# Nanobody edits against ribosomal protein bL21

The target is large ribosomal subunit protein bL21 from Neorickettsia, or possibly one domain of it.

Target sequence: MLAVVEQGSKQYLVRKGQVISVEKISAEPGKEVEISCVKCVLDEEARPHFGVGTVKAKVLAQERGEKLVIFKKRRRKNSRRRNGHRQYVTILRVTDVTL

Starting nanobody, numbered sequentially along the chain: QVQLQESGGGLVQAGGSLRLSCAASGTISDFTLMGWYRQAPGKEREFVATIILPVFTGYADSVKGRFTISRDNAKNTVYLQMNSLKPEDTAVYYCAVRDLAEPSPNEDDFYWGQGTQVTVSS

All structures and binding outcomes here are computed predictions, not measurements.

## Round 1: F to L at position 56

Q: How does this CDR2 edit compare with the starting nanobody, the first baseline?

A: The modelled interface deteriorates. F56 lies against target M1, L2, L42 and A46, whereas leucine reaches only L2, suggesting that this patch needs the broader ring. Binder A101 also loses target Q11 and K39. The baseline stays.

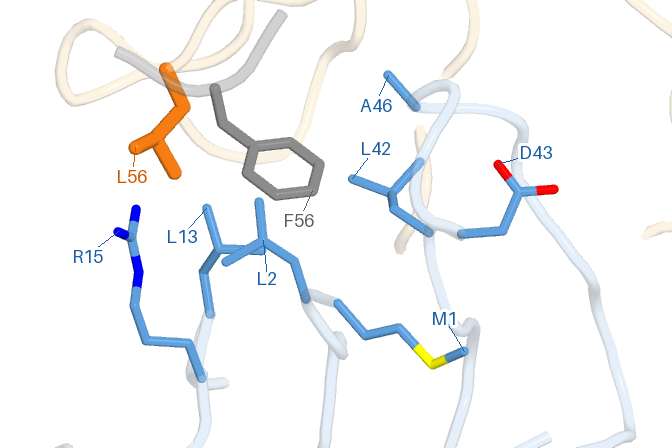
F to L at position 56 near target M1, L2, L42 and A46, with the old side chain gray, the new one orange and target residues blue. The close-ups each come from a single predicted structure, whose polar contacts are dashed; the text goes by what most predictions agree on, which may be fewer bonds.

## Round 2: R to Y at position 98

Q: What does tyrosine do here in CDR3?

A: The predicted effect is strongly negative. R98 rests on target F50, but with tyrosine no reliable pose emerges. A rigid, bulky ring may not fit this space. The edit is dropped.

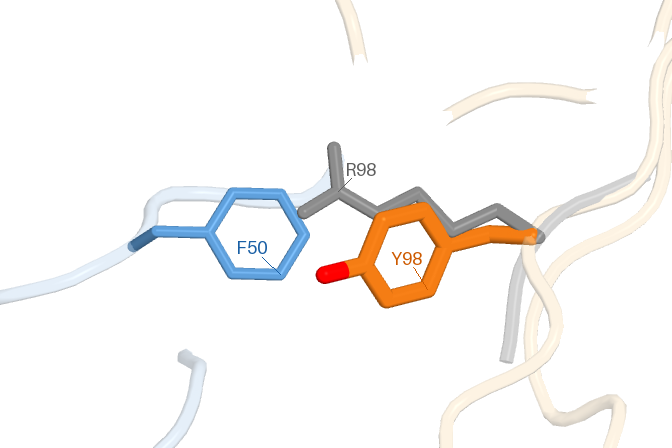
R to Y at position 98, overlaid on the baseline pose, beside target F50.

## Round 3: L to F at position 53

Q: What follows from enlarging this CDR2 side chain?

A: Predicted binding is essentially unchanged. L53 contacts target L13, while phenylalanine finds no consistent partner. The pose shifts, with binder F47 gaining target A46 and P48 and binder K64 losing its salt bridge to target E45. Leucine stays.

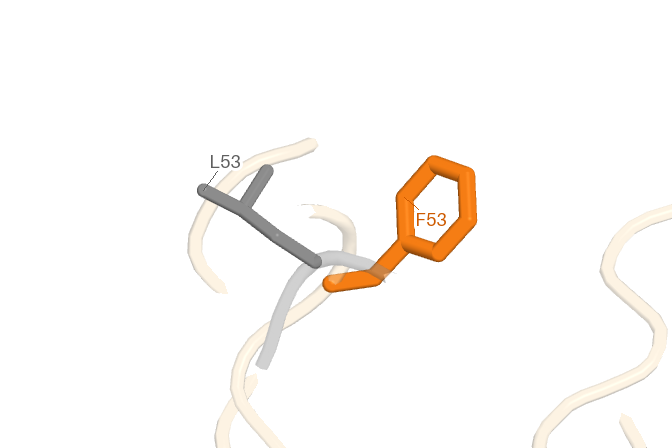
L to F at position 53, overlaid on the new pose, with no target residue close enough to draw.

## Round 4: L to G at position 100

Q: What happens when this CDR3 side chain is removed?

A: The nanobody is far less likely to bind, by the model. L100 nestles among target V4, C40, L42, P48 and F50, and glycine gives no dependable pose. Leucine probably anchors the loop in this hydrophobic patch, and it is retained.

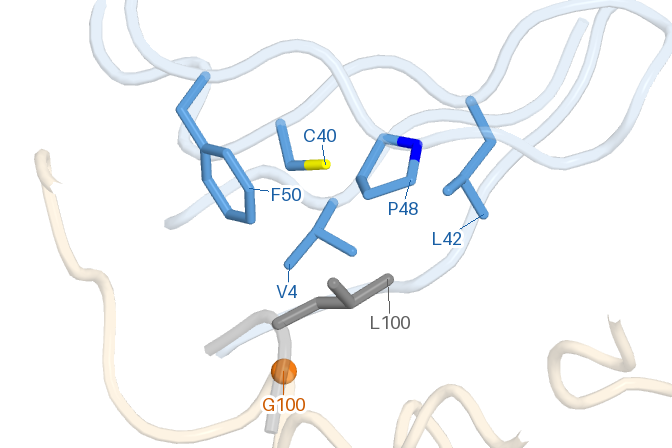
L to G at position 100, overlaid on the baseline pose, among target V4, C40, L42, P48 and F50.

## Round 5: E to M at position 107

Q: How does an uncharged residue fare here in CDR3?

A: The predicted effect is neutral. E107 leans on target F50, and methionine meets target K39 and G51 instead, apparently an even trade. The baseline stands.

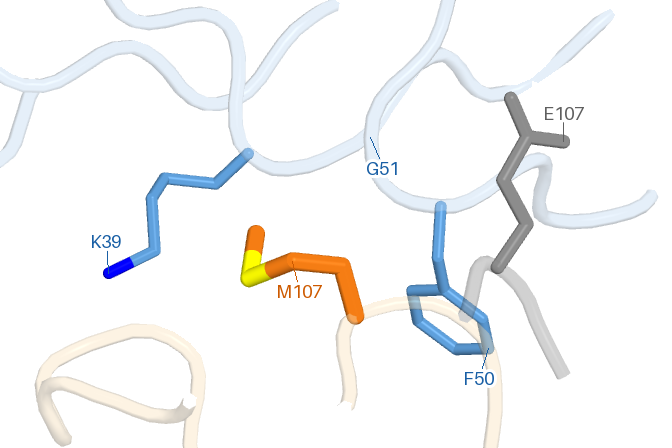
E to M at position 107, overlaid on the new pose, near target K39, F50 and G51.

## Round 6: T to D at position 57

Q: What comes of adding a negative charge to CDR2?

A: The modelled interface improves, and this becomes the baseline. Threonine grazes target E44 and A46, and aspartate only A46, so any benefit seems indirect. Binder L33 gains target L42 and F50, and binder F47 gains target E45. Some contacts disappear, including binder K64's salt bridge.

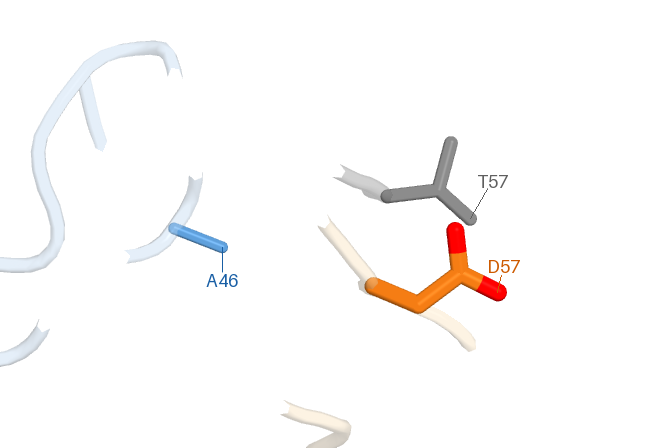
T to D at position 57 beside target A46.

## Round 7: E to Y at position 102

Q: Does an aromatic ring at this CDR3 site change anything?

A: The variant is about as good a predicted binder as the baseline. Both side chains merely brush target K39, so neither seems to contribute much. Glutamate remains.

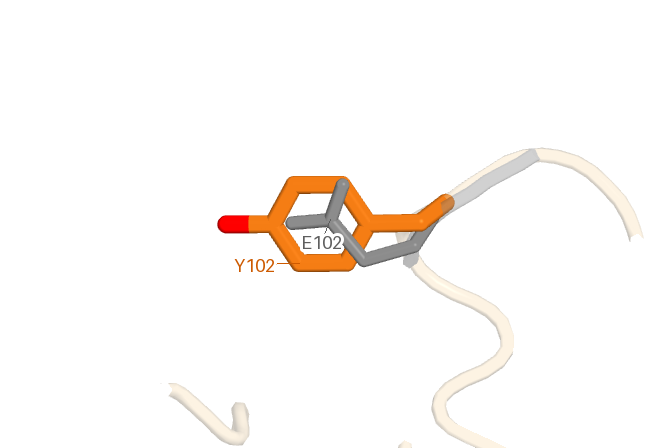
E to Y at position 102, with no target residue close enough to draw.

## Round 8: L to N at position 53, Y to M at position 59

Q: How do these CDR2 edits fare together?

A: They give a better predicted binder, and both enter the baseline. Position 53 still skims target L13, and position 59 keeps its backbone-to-backbone hydrogen bond with target E45. The contacts do not explain the gain, and neither edit can be credited alone.

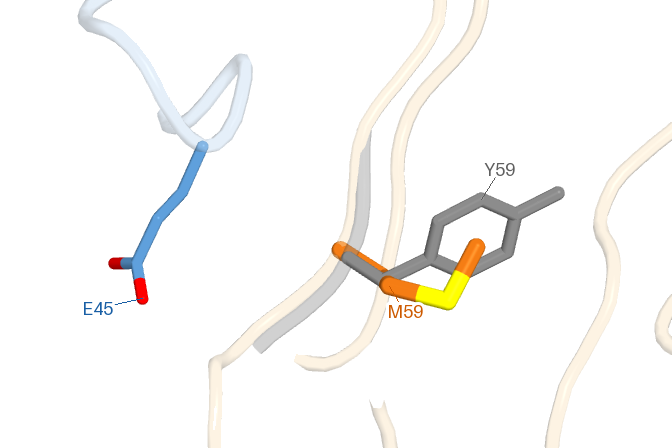
Y to M at position 59 beside target E45.

## Round 9: V to D at position 55, E to Y at position 102

Q: What results from pairing this CDR2 edit with the CDR3 tyrosine?

A: The prediction hardly moves. V55 has no consistent partner, aspartate just reaches target R15, and position 102 trades a glancing contact with target K39 for one with Q11. Both sites appear peripheral, and neither edit is kept.

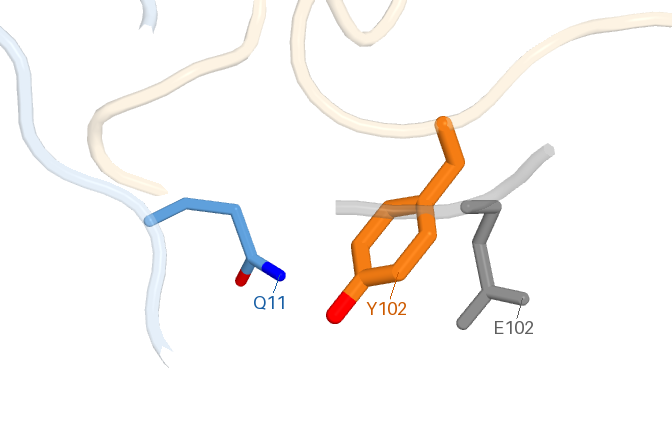
E to Y at position 102 near target Q11.

## Round 10: A to L at position 101

Q: What does a larger side chain do at this CDR3 position?

A: The modelled interface holds level. Leucine sits against target Q11, as alanine does. Elsewhere, binder L100 regains target L42 while binder L33 loses it, among other exchanges that seem to cancel. Alanine stays.

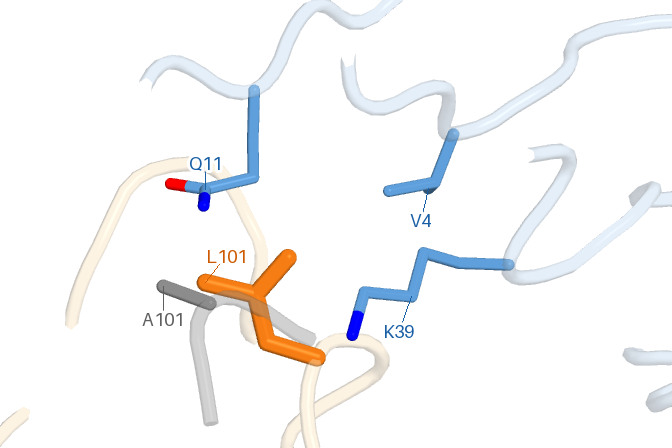
A to L at position 101 near target V4, Q11 and K39.

## Round 11: F to Y at position 31, T to I at position 50

Q: What is the joint effect of these CDR1 and CDR2 edits?

A: The predicted effect is negative, and both are discarded. Y31 keeps phenylalanine's contacts with target Q11, Y12 and L13, adding V4 and a hydrogen bond to Q11's backbone. Isoleucine touches target A46 but gives up threonine's hydrogen bond to that backbone and its contact with target P48. Binder M59's bond to target E45 also goes. The lost bonds may outweigh the gains.

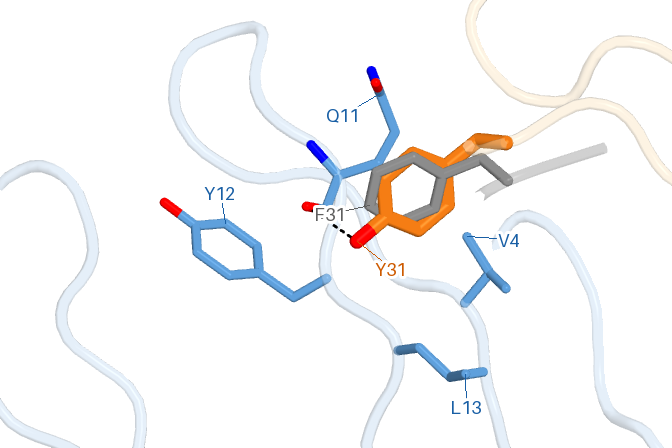
F to Y at position 31 against target V4, Q11, Y12 and L13.

## Round 12: T to I at position 50, A to L at position 101

Q: What happens when these two edits are combined?

A: The modelled interface deteriorates sharply, so the baseline stays. L101 still meets target Q11, while I50, lacking a hydroxyl, again loses the bond to target A46. Binder L100's backbone bond to target K39 also disappears. Since leucine alone is neutral, suspicion falls on isoleucine or the combination.

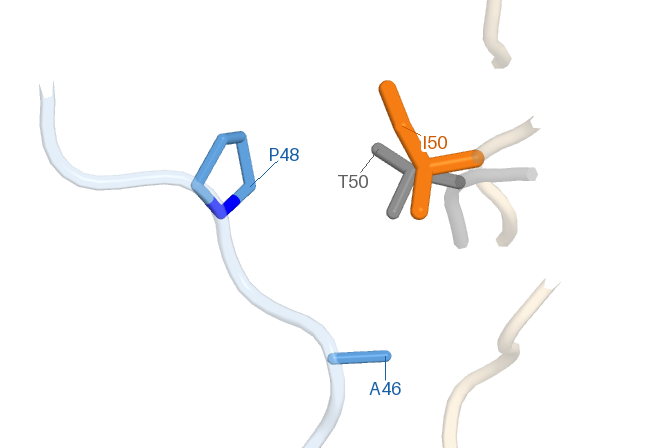
T to I at position 50 beside target A46 and P48.

## Round 13: L to N at position 33, M to G at position 59

Q: How do asparagine in CDR1 and glycine in CDR2 fare?

A: The result is a much poorer predicted binder, and neither is kept. L33 presses on target L42, P48 and F50, whereas polar asparagine only skims that area. G59 loses the backbone bond to target E45, perhaps through added flexibility. Either edit could be responsible.

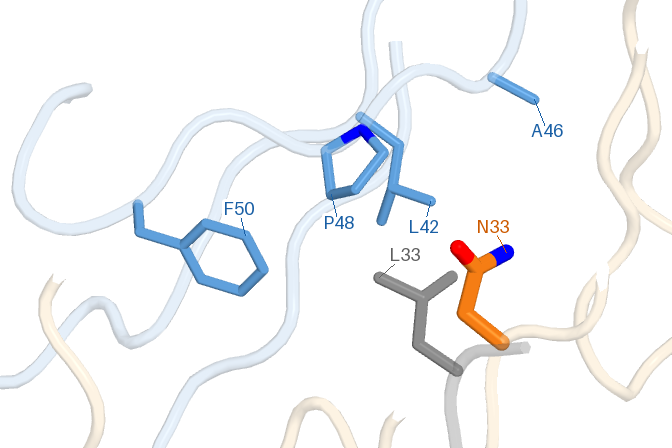
L to N at position 33 near target L42, A46, P48 and F50.

## Round 14: R to I at position 98

Q: What does a branched aliphatic residue do at this CDR3 site?

A: The nanobody is more likely to bind, by the model, and the edit joins the baseline. Isoleucine preserves the contact with target F50 without arginine's positive charge near target K39. Binder P105 now meets both, and the backbone bond to K39 passes from binder L100 to A101. Relieved repulsion may help, but tyrosine is also uncharged, so compact shape probably matters too.

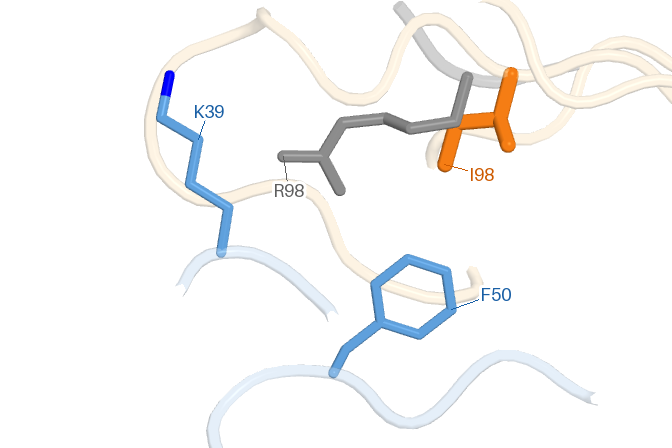
R to I at position 98 near target K39 and F50.

## Round 15: D to T at position 30, P to K at position 105

Q: What follows from these edits in CDR1 and CDR3?

A: The variant is a poorer predicted binder and is set aside. Position 30 grazes target L13 either way. P105 fits against target K39 and F50, while lysine only brushes F50. Lost packing or repulsion from K39 is plausible, though the lysine is not tested alone.

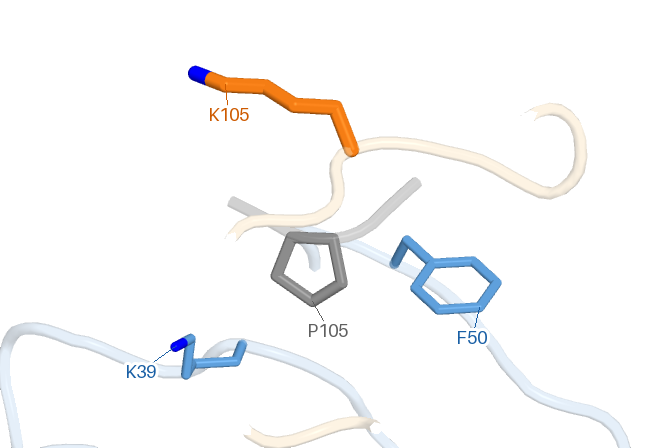
P to K at position 105 near target K39 and F50.

## Round 16: G to F at position 58

Q: What happens when this CDR2 glycine acquires a ring?

A: The predicted effect is heavily negative. Glycine lightly touches target E45 and A46. Phenylalanine settles on A46, but binder F47 loses target E45, R47 and P48, as though the bulk pries the surfaces apart. Glycine stays.

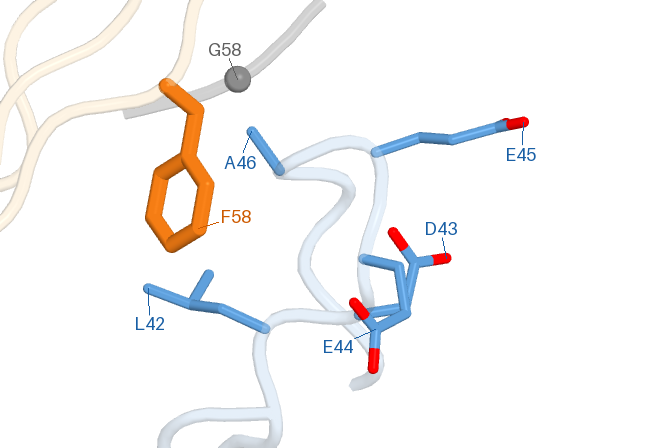
G to F at position 58 near target L42, E45 and A46.

## Round 17: G to E at position 58

Q: How does a flexible, acidic side chain fare at the same site?

A: The modelled interface deteriorates badly, leaving the baseline unchanged. Glutamate contacts target E45 and A46 more closely than glycine, but binder M59 loses its bond to E45 and binder F47 loses target P48. Both replacements suggest that this site has little room for a side chain.

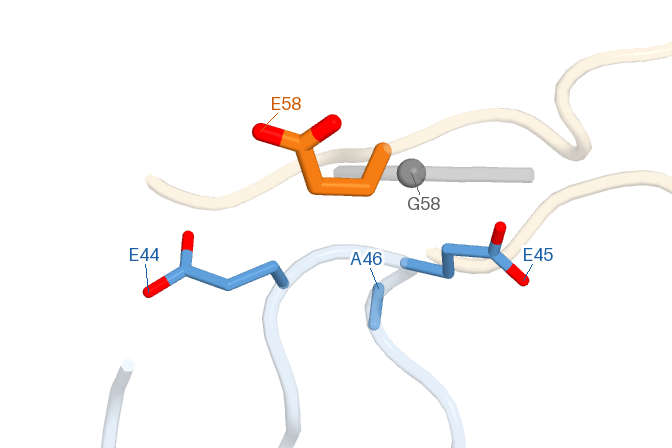
G to E at position 58 near target E44, E45 and A46.

## Round 18: M to R at position 59, A to Y at position 101

Q: What do these larger residues do in CDR2 and CDR3?

A: Binding becomes less likely, by the model, and neither is adopted. Position 59 keeps its backbone bond with target E45, and position 101 still touches target Q11 and bonds to target K39 through backbone. The contacts leave the decline unexplained.

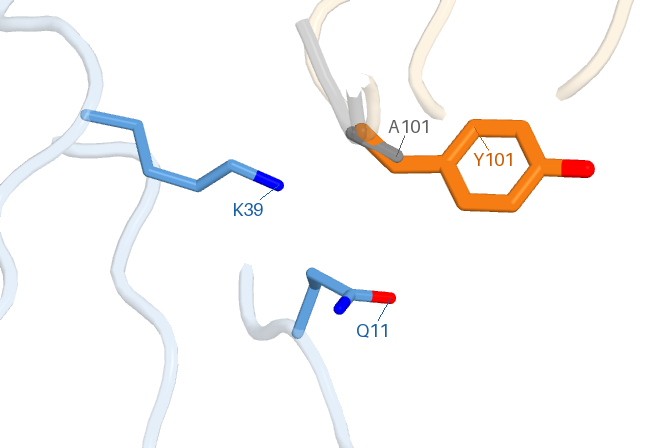
A to Y at position 101 near target Q11 and K39.

## Round 19: L to N at position 100

Q: What does a polar residue of similar size do here in CDR3?

A: It makes a far poorer predicted binder and is dropped. Leucine lies against target V4, C40 and F50, while asparagine yields no trustworthy pose. Together with glycine, this suggests a need for nonpolar bulk.

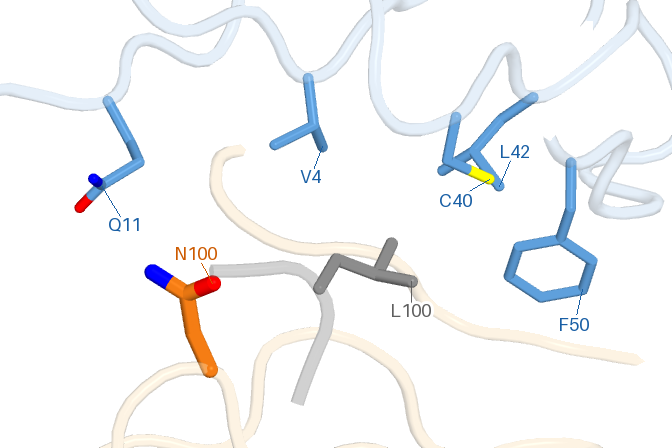
L to N at position 100, overlaid on the baseline pose, among target V4, C40, L42 and F50.

## The final design

The best design comes from round 14 and carries L to N at position 53, T to D at position 57, Y to M at position 59 and R to I at position 98. It is a far better predicted binder than the start, with a confidently modelled interface.

Final sequence: QVQLQESGGGLVQAGGSLRLSCAASGTISDFTLMGWYRQAPGKEREFVATIINPVFDGMADSVKGRFTISRDNAKNTVYLQMNSLKPEDTAVYYCAVIDLAEPSPNEDDFYWGQGTQVTVSS

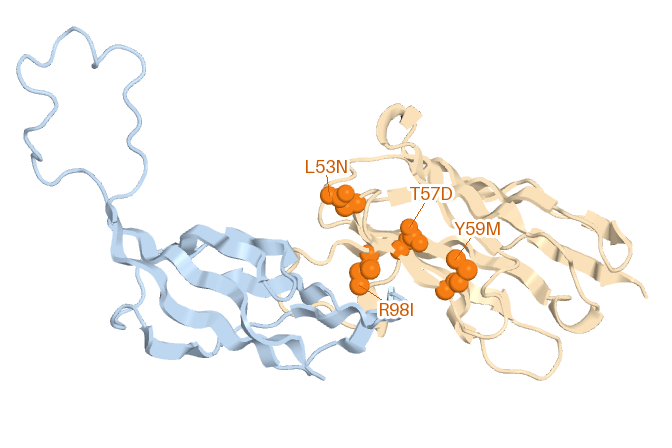
The final complex, with the target pale blue, the binder pale orange and side chains that differ from the start as orange spheres.

## What this target wants

The predictions favor nonpolar coverage of the target's strands: binder L100 on V4, C40 and F50, compact I98 on F50, and the ring of F56 on L2, L42 and A46. Binder F31 covers target V4 and Q11 through L13, L33 and I52 meet target L42, F47 spans target E45 through P48, and P105 meets target K39 and F50. Hydrogen bonds complete the modelled interface, joining binder T50's hydroxyl to target A46's backbone, M59 to target E45, and A101 to target K39.

On the binder, the predictions argue against shrinking F56, making position 100 tiny or polar, placing tyrosine at 98, or adding a side chain at 58. Paired edits suggest, less firmly, keeping L33, T50 and P105 and avoiding positive charge near target K39.